# Designing a minibinder against a NinB family protein

The target is a NinB family protein: MNRDTFPTRRILLRTEMQRHAAHAMINSMPLDDSKPLEIIGREEAKARKLDQNALMWVGPLADIAQQAYHQGRTYSAEIWHELFKVMYLPEDDDPEINLLVKEGYRKWDYLPNGDRICVGSTTKLTVTGFSRYLEQVQAHGASMGVIFHANPRERMAR

The starting minibinder: SDDDPLTDEEIAYYAEKFEHLLRLAENGDPEVKDAIDGMLIFFDGNDLDYEITGTRIRLVRRAQ

Predicted starting complex, target first:
């Protein structure tokens, strides 16, 4: 009952590196008798387009990390990602929140001293929520002069 | 179109972006690792073989 929803993840098994990644995934998966996780072995269902998470990291976040200067320096894609989650993830009181997020989504939690921290995850966004989030990230990058590369091979998550 | 094979320019673009992800993955971020897995699925679905050495990747069109 108390564990967070585990996001769907797919790993191909072609190389030893991928086998290692699959073992690491399984080792991180919680055991929960009341709400078990499932492992499925199957033949590859080939995908010619990038999923939303991969698209974000290789497209907008990568372009921003490579091009954007803030106060005389650049920042990694990981640092920009943390900033953009604070800025652009849907607020918990958004009147349209149910269109934008999946069950179990929460943006903020609070420290003992009353300060808030962002605990939200892009993995908890719906397709609509992710598209709105990504548009804001791209608009932010554009305001800093970032030139985004075209990503014609994108795929929207289900 | 999404049905067309990747162009040489697209392959070079995605190889460069994948190498960037490999460098970021040295920090251990699970979301970055998930993005790497998604990129490998994408390469395979577009009939590309790959050889990864450290933070470098060689993408080669699959023989027909």
């Amino acid at each position: 009952m108390n564990r967070d929803t585990f996001p769907t993840r797919r790993i191909l098994l072609r190389t030893e590196m991928q086998r290692h990644a699959a073992h690491a995934m399984i080792n991180s998966m919680p055991l929960d008798d009341s709400k078990p996780l499932e492992i499925i072995g199957r033949e590859e269902a080939k995908a010619r387009k990038l999923d939303q998470n991969a698209l974000m990291w290789v497209g907008p976040l990568a372009d921003i990390a490579q091009q954007a200067y803030h106060q005389g320096r650049t920042y990694s894609a990981e640092i920009w990602h943390e900033l953009f989650k604070v800025m652009y993830l849907p607020e918990d009181d958004d009147p349209e929140i149910n269109l934008l997020v999946k069950e179990g989504y929460r943006k903020w939690d609070y420290l003992p001293n009353g300060d808030r921290i962002c605990v939200g995850s892009t993995t908890k966004l719906t397709v609509t929520g992710f598209s709105r989030y990504l548009e804001q990230v791209q608009a932010h990058g554009a305001s800093m002069g970032v030139i985004f590369h075209a990503n014609p091979r994108e795929r929207m998550a289900r | 179109s999404d049905d067309d094979p990747l162009t040489d320019e697209e392959i070079a673009y995605y190889a460069e972006k994948f190498e960037h992800l490999l460098r970021l993955a040295e920090n251990g971020d699970p979301e970055v690792k998930d993005a790497i897995d998604g990129m490998l699925i994408f390469f395979d679905g577009n009939d590309l073989d790959y050889e990864i050495t450290g933070t470098r990747i060689r993408l080669v069109r699959r023989a027909q």

Every structure here is computed, and every gain, loss or tie in binding is an estimate rather than a measurement.

## Variant 1: E26Q/M39F

In the starting design, our first template, E26 on helix 1 has no lasting target contact. M39 on helix 2 rests against target L50, A54 and V58.

Predicted affinity class for E26Q/M39F: improved. Q26 stays clear of the target, while F39 covers the same hydrophobic patch, which a rigid ring may fill better than flexible methionine. Both mutations enter the template.

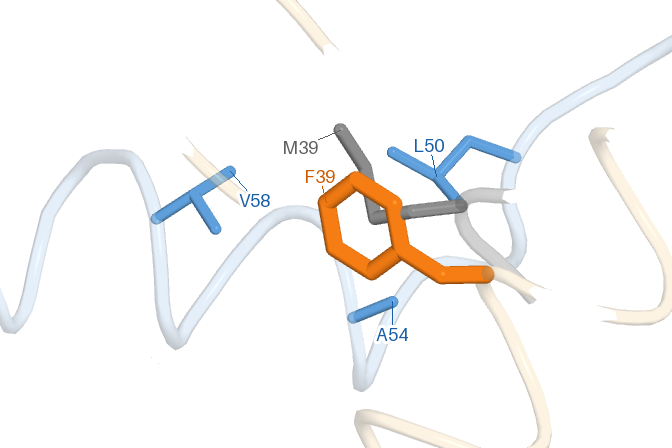
M39F beside target L50, A54 and V58, with the old side chain gray, the new one orange and target residues blue. Only one of the repeated predictions is pictured each time, with dashes for its possible hydrogen bonds; a bond that most other predictions lack is treated as absent in the text.

## Variant 2: F39Y/F42W

Both positions lie on helix 2, F39 on the hydrophobic patch and F42 against target R48, K49 and L50.

This variant is predicted to be a far weaker binder than the template. No reliable pose emerges. Burying a tyrosine hydroxyl could be costly, as could the bulkier tryptophan.

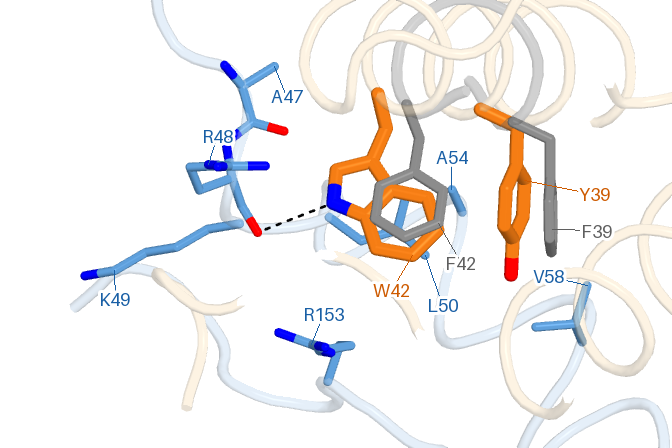
F39Y and F42W with target R48, K49, L50, A54 and V58.

## Variant 3: E31R/G45A

On helix 2, E31 hydrogen-bonds to target H81 and forms a salt bridge with target K85. G45 only grazes target K46, A47 and R48.

Predicted affinity after E31R/G45A stands below the template's. R31 pairs with target E82 instead, and A45 touches target R48. These contacts may not repay the loss of glutamate's partners and of binder N27's hydrogen bond to target E78.

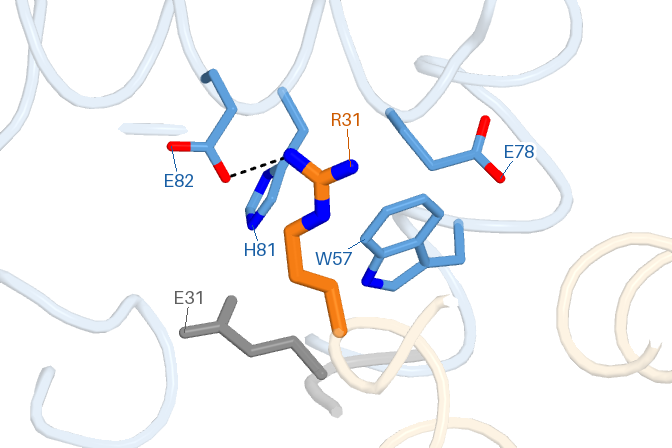
E31R near target W57, E78, H81 and E82, with the old binder overlaid on the new pose.

## Variant 4: L24I/F39M

L24 on helix 1 leans on target W57 and E78, while F39 covers target L50, A54 and V58.

Predicted affinity class: compromised. Both replacements keep the same partners, so contacts alone don't explain the drop. It is consistent with phenylalanine fitting better at 39, though β-branched isoleucine may also suit the helix less.

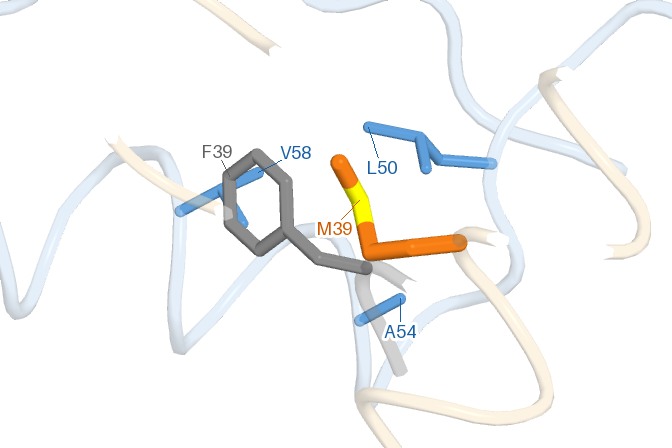
F39M against target L50, A54 and V58.

## Variant 5: S1Q/L6D

In the binder's N-terminal loop, S1 makes a backbone hydrogen bond to target R153, and L6 lies against that arginine.

The variant is expected to bind more weakly than the template. Neither new residue holds a contact, and binder D2 loses its salt bridge to target K49. The loop seems to lose its grip despite the added negative charge.

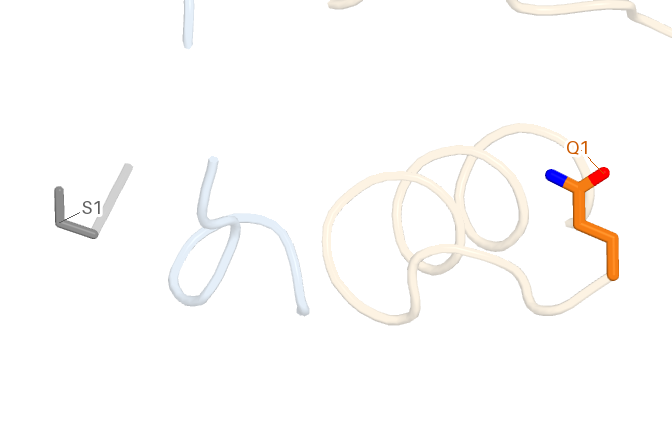
S1Q, with the old binder overlaid on the new pose and no target residue near enough to draw.

## Variant 6: Y14L/D44W

Y14 on helix 1 touches target L50. D44 on helix 2 pairs with target R14, though it also sits near negatively charged target E44.

Predicted affinity falls far below the template's, and the complex has no dependable pose. Putting a bulky ring among charged residues is a plausible cause, but the change at 14 cannot be excluded.

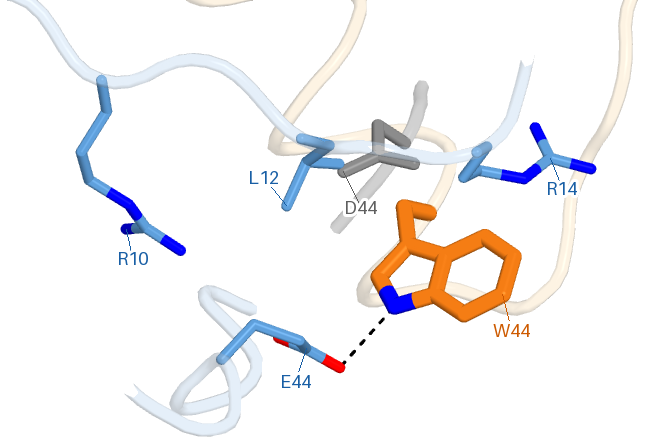
D44W near target R10, L12, R14 and E44.

## Variant 7: P5Q/E31W

P5, in the N-terminal loop, makes a backbone hydrogen bond to target R153. E31 engages target H81 and K85.

Predicted affinity class: severely compromised. The binder finds no convincing placement. Like arginine earlier, tryptophan cannot offer target K85 a negative charge, which may contribute.

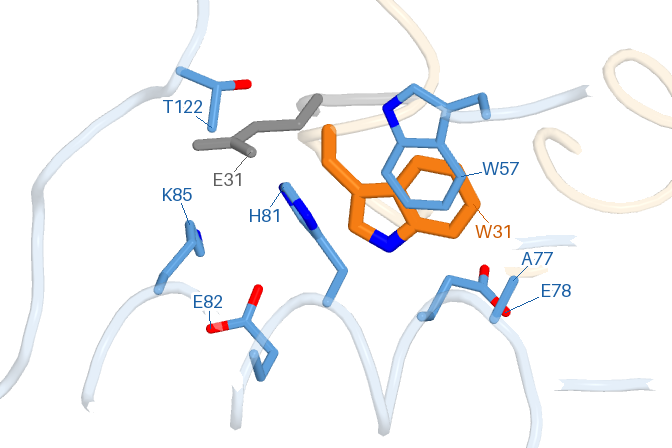
E31W near target W57, H81, E82 and K85, with the variant overlaid on the earlier pose.

## Variant 8: H20W/K33F

Neither H20 on helix 1 nor K33 on helix 2 makes a consistent target contact.

This variant is a stronger predicted binder than the template. F33 remains out of contact, but W20 reaches target W57, V58, A62 and A77. Its broad ring probably buries hydrophobic surface that histidine left unused, although the mutations are not tested separately. Both carry forward.

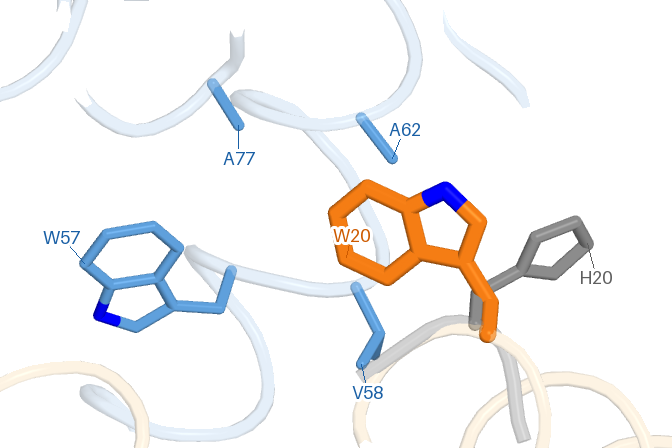
H20W with target W57, V58, A62 and A77, the old binder overlaid on the new pose.

## Variant 9: I36A/D37N

On helix 2, I36 just brushes target T8, and D37 forms a salt bridge with target R42.

Predicted affinity stands about level with the template's. A36 loses touch, while N37 hydrogen-bonds to the backbone of target R10. The salt bridge appears replaceable. The template stays unchanged.

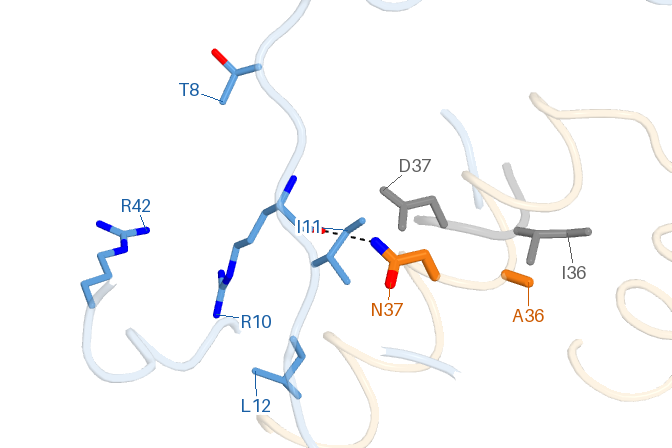
I36A and D37N near target T8, R10 and R42.

## Variant 10: Y14T/D37E

Y14 rests on target L50, and D37 pairs with target R42.

Predicted affinity class: essentially unaltered, so neither mutation is kept. T14 merely skims target M156, and E37 has no regular partner. The ring at 14 seems dispensable, casting more suspicion on D44W in variant 6.

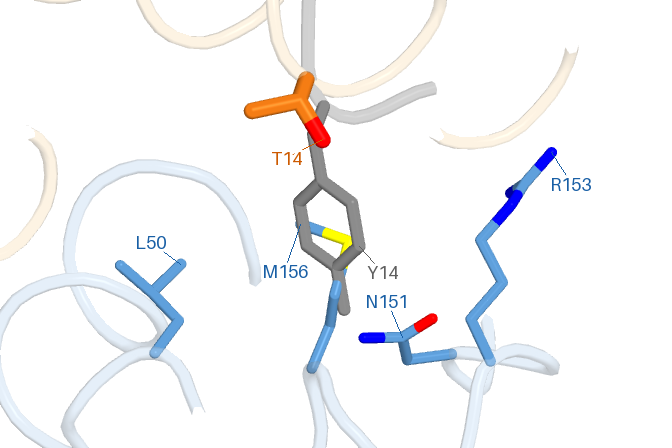
Y14T near target L50, N151, R153 and M156.

## Variant 11: L40M/F42W

L40 on helix 2 contacts target T8 and R10, while F42 lies along target R48, K49 and L50.

The variant is much the same as the template in predicted binding and is not adopted. M40 touches target P7. W42 keeps phenylalanine's partners and adds a hydrogen bond to the backbone of target R48. Since tryptophan fits here, F39Y becomes the likelier problem in variant 2, though the template has since changed.

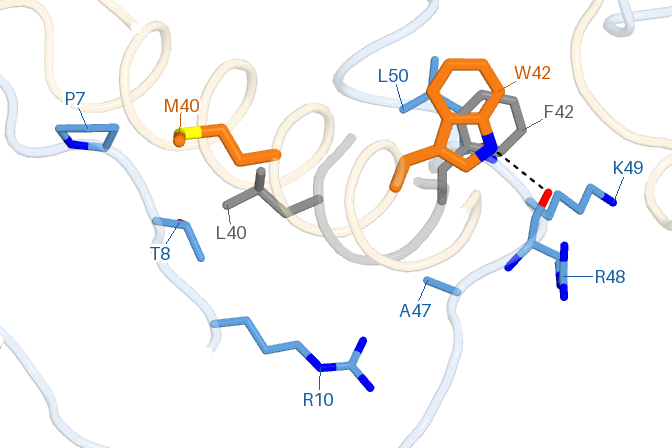
L40M and F42W with target P7, T8, R10, R48, K49 and L50.

## Variant 12: K17R/I36T

K17 on helix 1 lies against target V58, and I36 has only glancing contact with target T8.

Predicted affinity drops below the template's. R17 forms a salt bridge with target D63 and hydrogen-bonds to target H149 and the V58 backbone, while T36 makes no stable contact. The pose also shifts, so the new bonds may come at the expense of fit elsewhere.

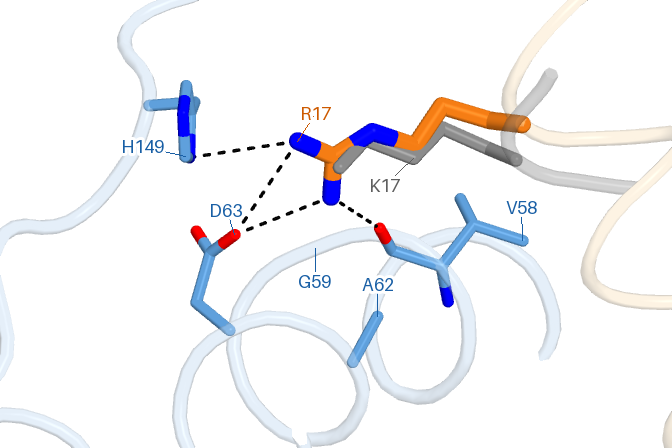
K17R among target V58, A62, D63 and H149.

## Variant 13: P5Q/Y13F

In the current template, P5 hardly reaches target R48 and R153. Y13 on helix 1 contacts target N151 and P152.

Predicted affinity class: about unchanged, and the template stands. Q5 has no persistent contact, and F13 retains target P152. The hydroxyl seems optional, and tolerance of P5Q here points toward E31W as the trouble in variant 7.

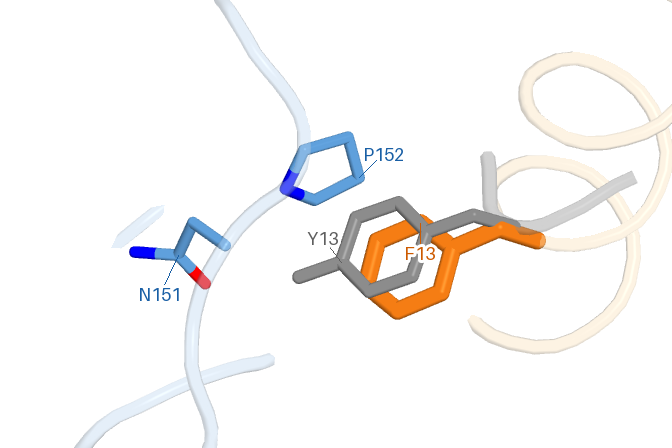
Y13F beside target N151 and P152.

## Variant 14: W20F/F39M

W20 spans target W57, V58, A62 and A77, while F39 covers target L50, A54 and V58.

This variant is modelled as a weaker binder than the template. F20 keeps only target A62, and M39 only target L50. The smaller ring and the flexible chain probably leave the hydrophobic surface underfilled.

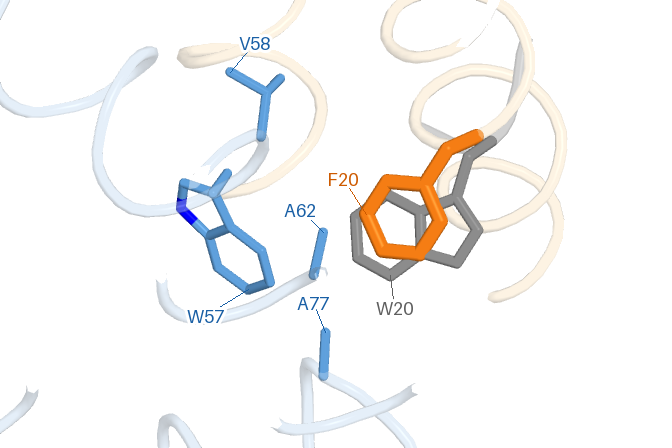
W20F with target W57, V58, A62 and A77.

## Variant 15: L24N/D37P

L24 sits against target W57 and E78, and D37 pairs with target R42.

Predicted affinity lands far below the template's. N24 loses target W57 and scarcely meets target E78, while P37 has no steady partner. Other replacements at 37 were tolerated, so the likely costs are lost hydrophobic packing at 24, proline distorting helix 2, or both.

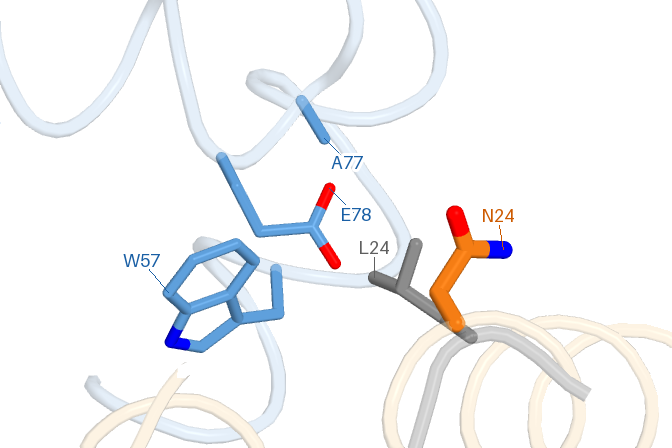
L24N near target W57, A77 and E78.

## Variant 16: D29N/Y50T

D29, in the loop between the helices, touches target E78 and brings its negative charge near target E82 as well. Y50, on strand 1, makes marginal contact with target T8.

Predicted affinity class: improved. N29 still rests on target E78, and T50 is out of contact. Relief of charge repulsion is the likeliest reason, though Y50T may contribute. Both join the template.

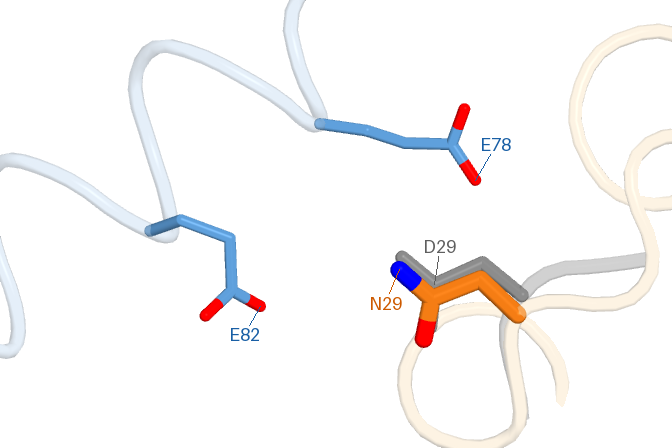
D29N beside target E78 and E82.

## Variant 17: A35G/F42Y

A35 on helix 2 nestles against target A54 and W57. F42 lies along target R48, K49 and L50.

The variant is predicted to bind far more weakly than the template. Y42 keeps the same partners, but G35 only brushes the surface. With tryptophan already tolerated at 42, suspicion falls on glycine, which removes a snug methyl group and tends to destabilize helices.

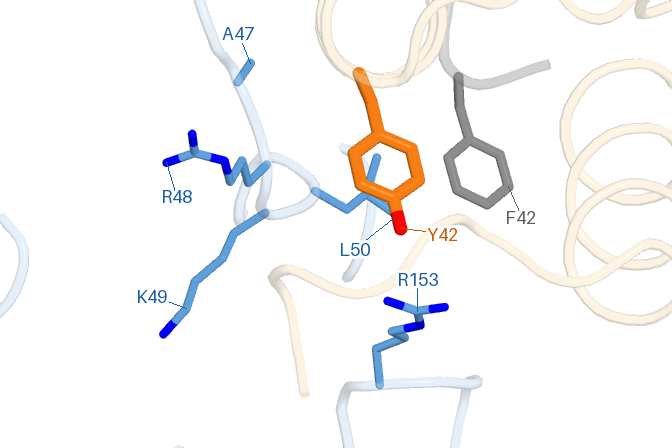
F42Y alongside target R48, K49, L50 and R153.

## Variant 18: D4N/N27K

D4, in the N-terminal loop, makes a backbone hydrogen bond to target R153. N27 on helix 1 hydrogen-bonds to target E78.

Predicted affinity stands below the template's. N4 preserves its bond, but K27 barely reaches target S76 and E78 and forms no salt bridge. The lost hydrogen bond may matter, as may removing negative charge near target R153.

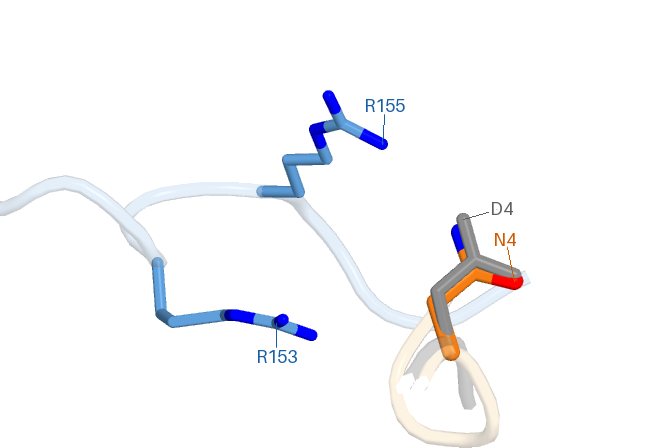
D4N near target R153 and R155.

## What this target wants

The best design is variant 16, which carries H20W/E26Q/D29N/K33F/M39F/Y50T and is predicted to bind far better than the start: SDDDPLTDEEIAYYAEKFEWLLRLAQNGNPEVFDAIDGFLIFFDGNDLDTEITGTRIRLVRRAQ

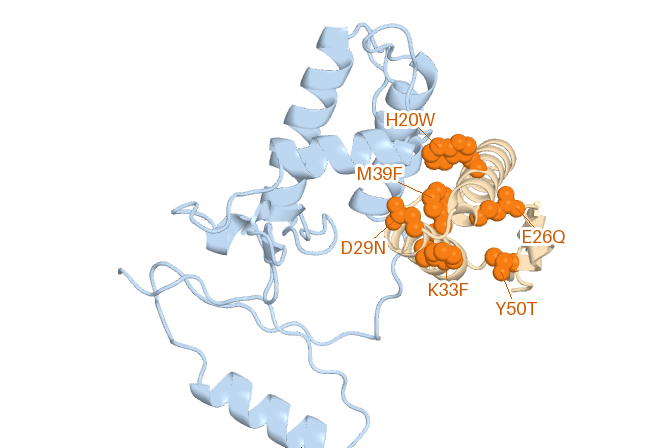
The final complex, with the target pale blue, the binder pale orange and side chains changed from the start as orange spheres.

The predictions favor a well-filled hydrophobic center around target L50, A54, W57 and V58. The binder supplies tryptophan at 20, leucine at 24, a small alanine at 35 and phenylalanine at 39. Position 42 holds an aromatic ring against target R48, K49 and L50, with room for tryptophan.

At the edges, they favor neutral asparagines at binder positions 27 and 29 beside target E78, and glutamate at 31 for target H81 and K85. The acidic N-terminal loop engages target R48, K49 and R153, while binder D44 pairs with target K46.

They weigh against smaller or polar replacements in the center, glycine or proline within helix 2, tryptophan at 31 or 44, and longer basic residues at 17, 27 or 31. Binder positions 13, 14, 36, 37 and 40 look more forgiving. Because mutations came in pairs, each preference is an inference, and extra contacts alone do not guarantee better predicted binding.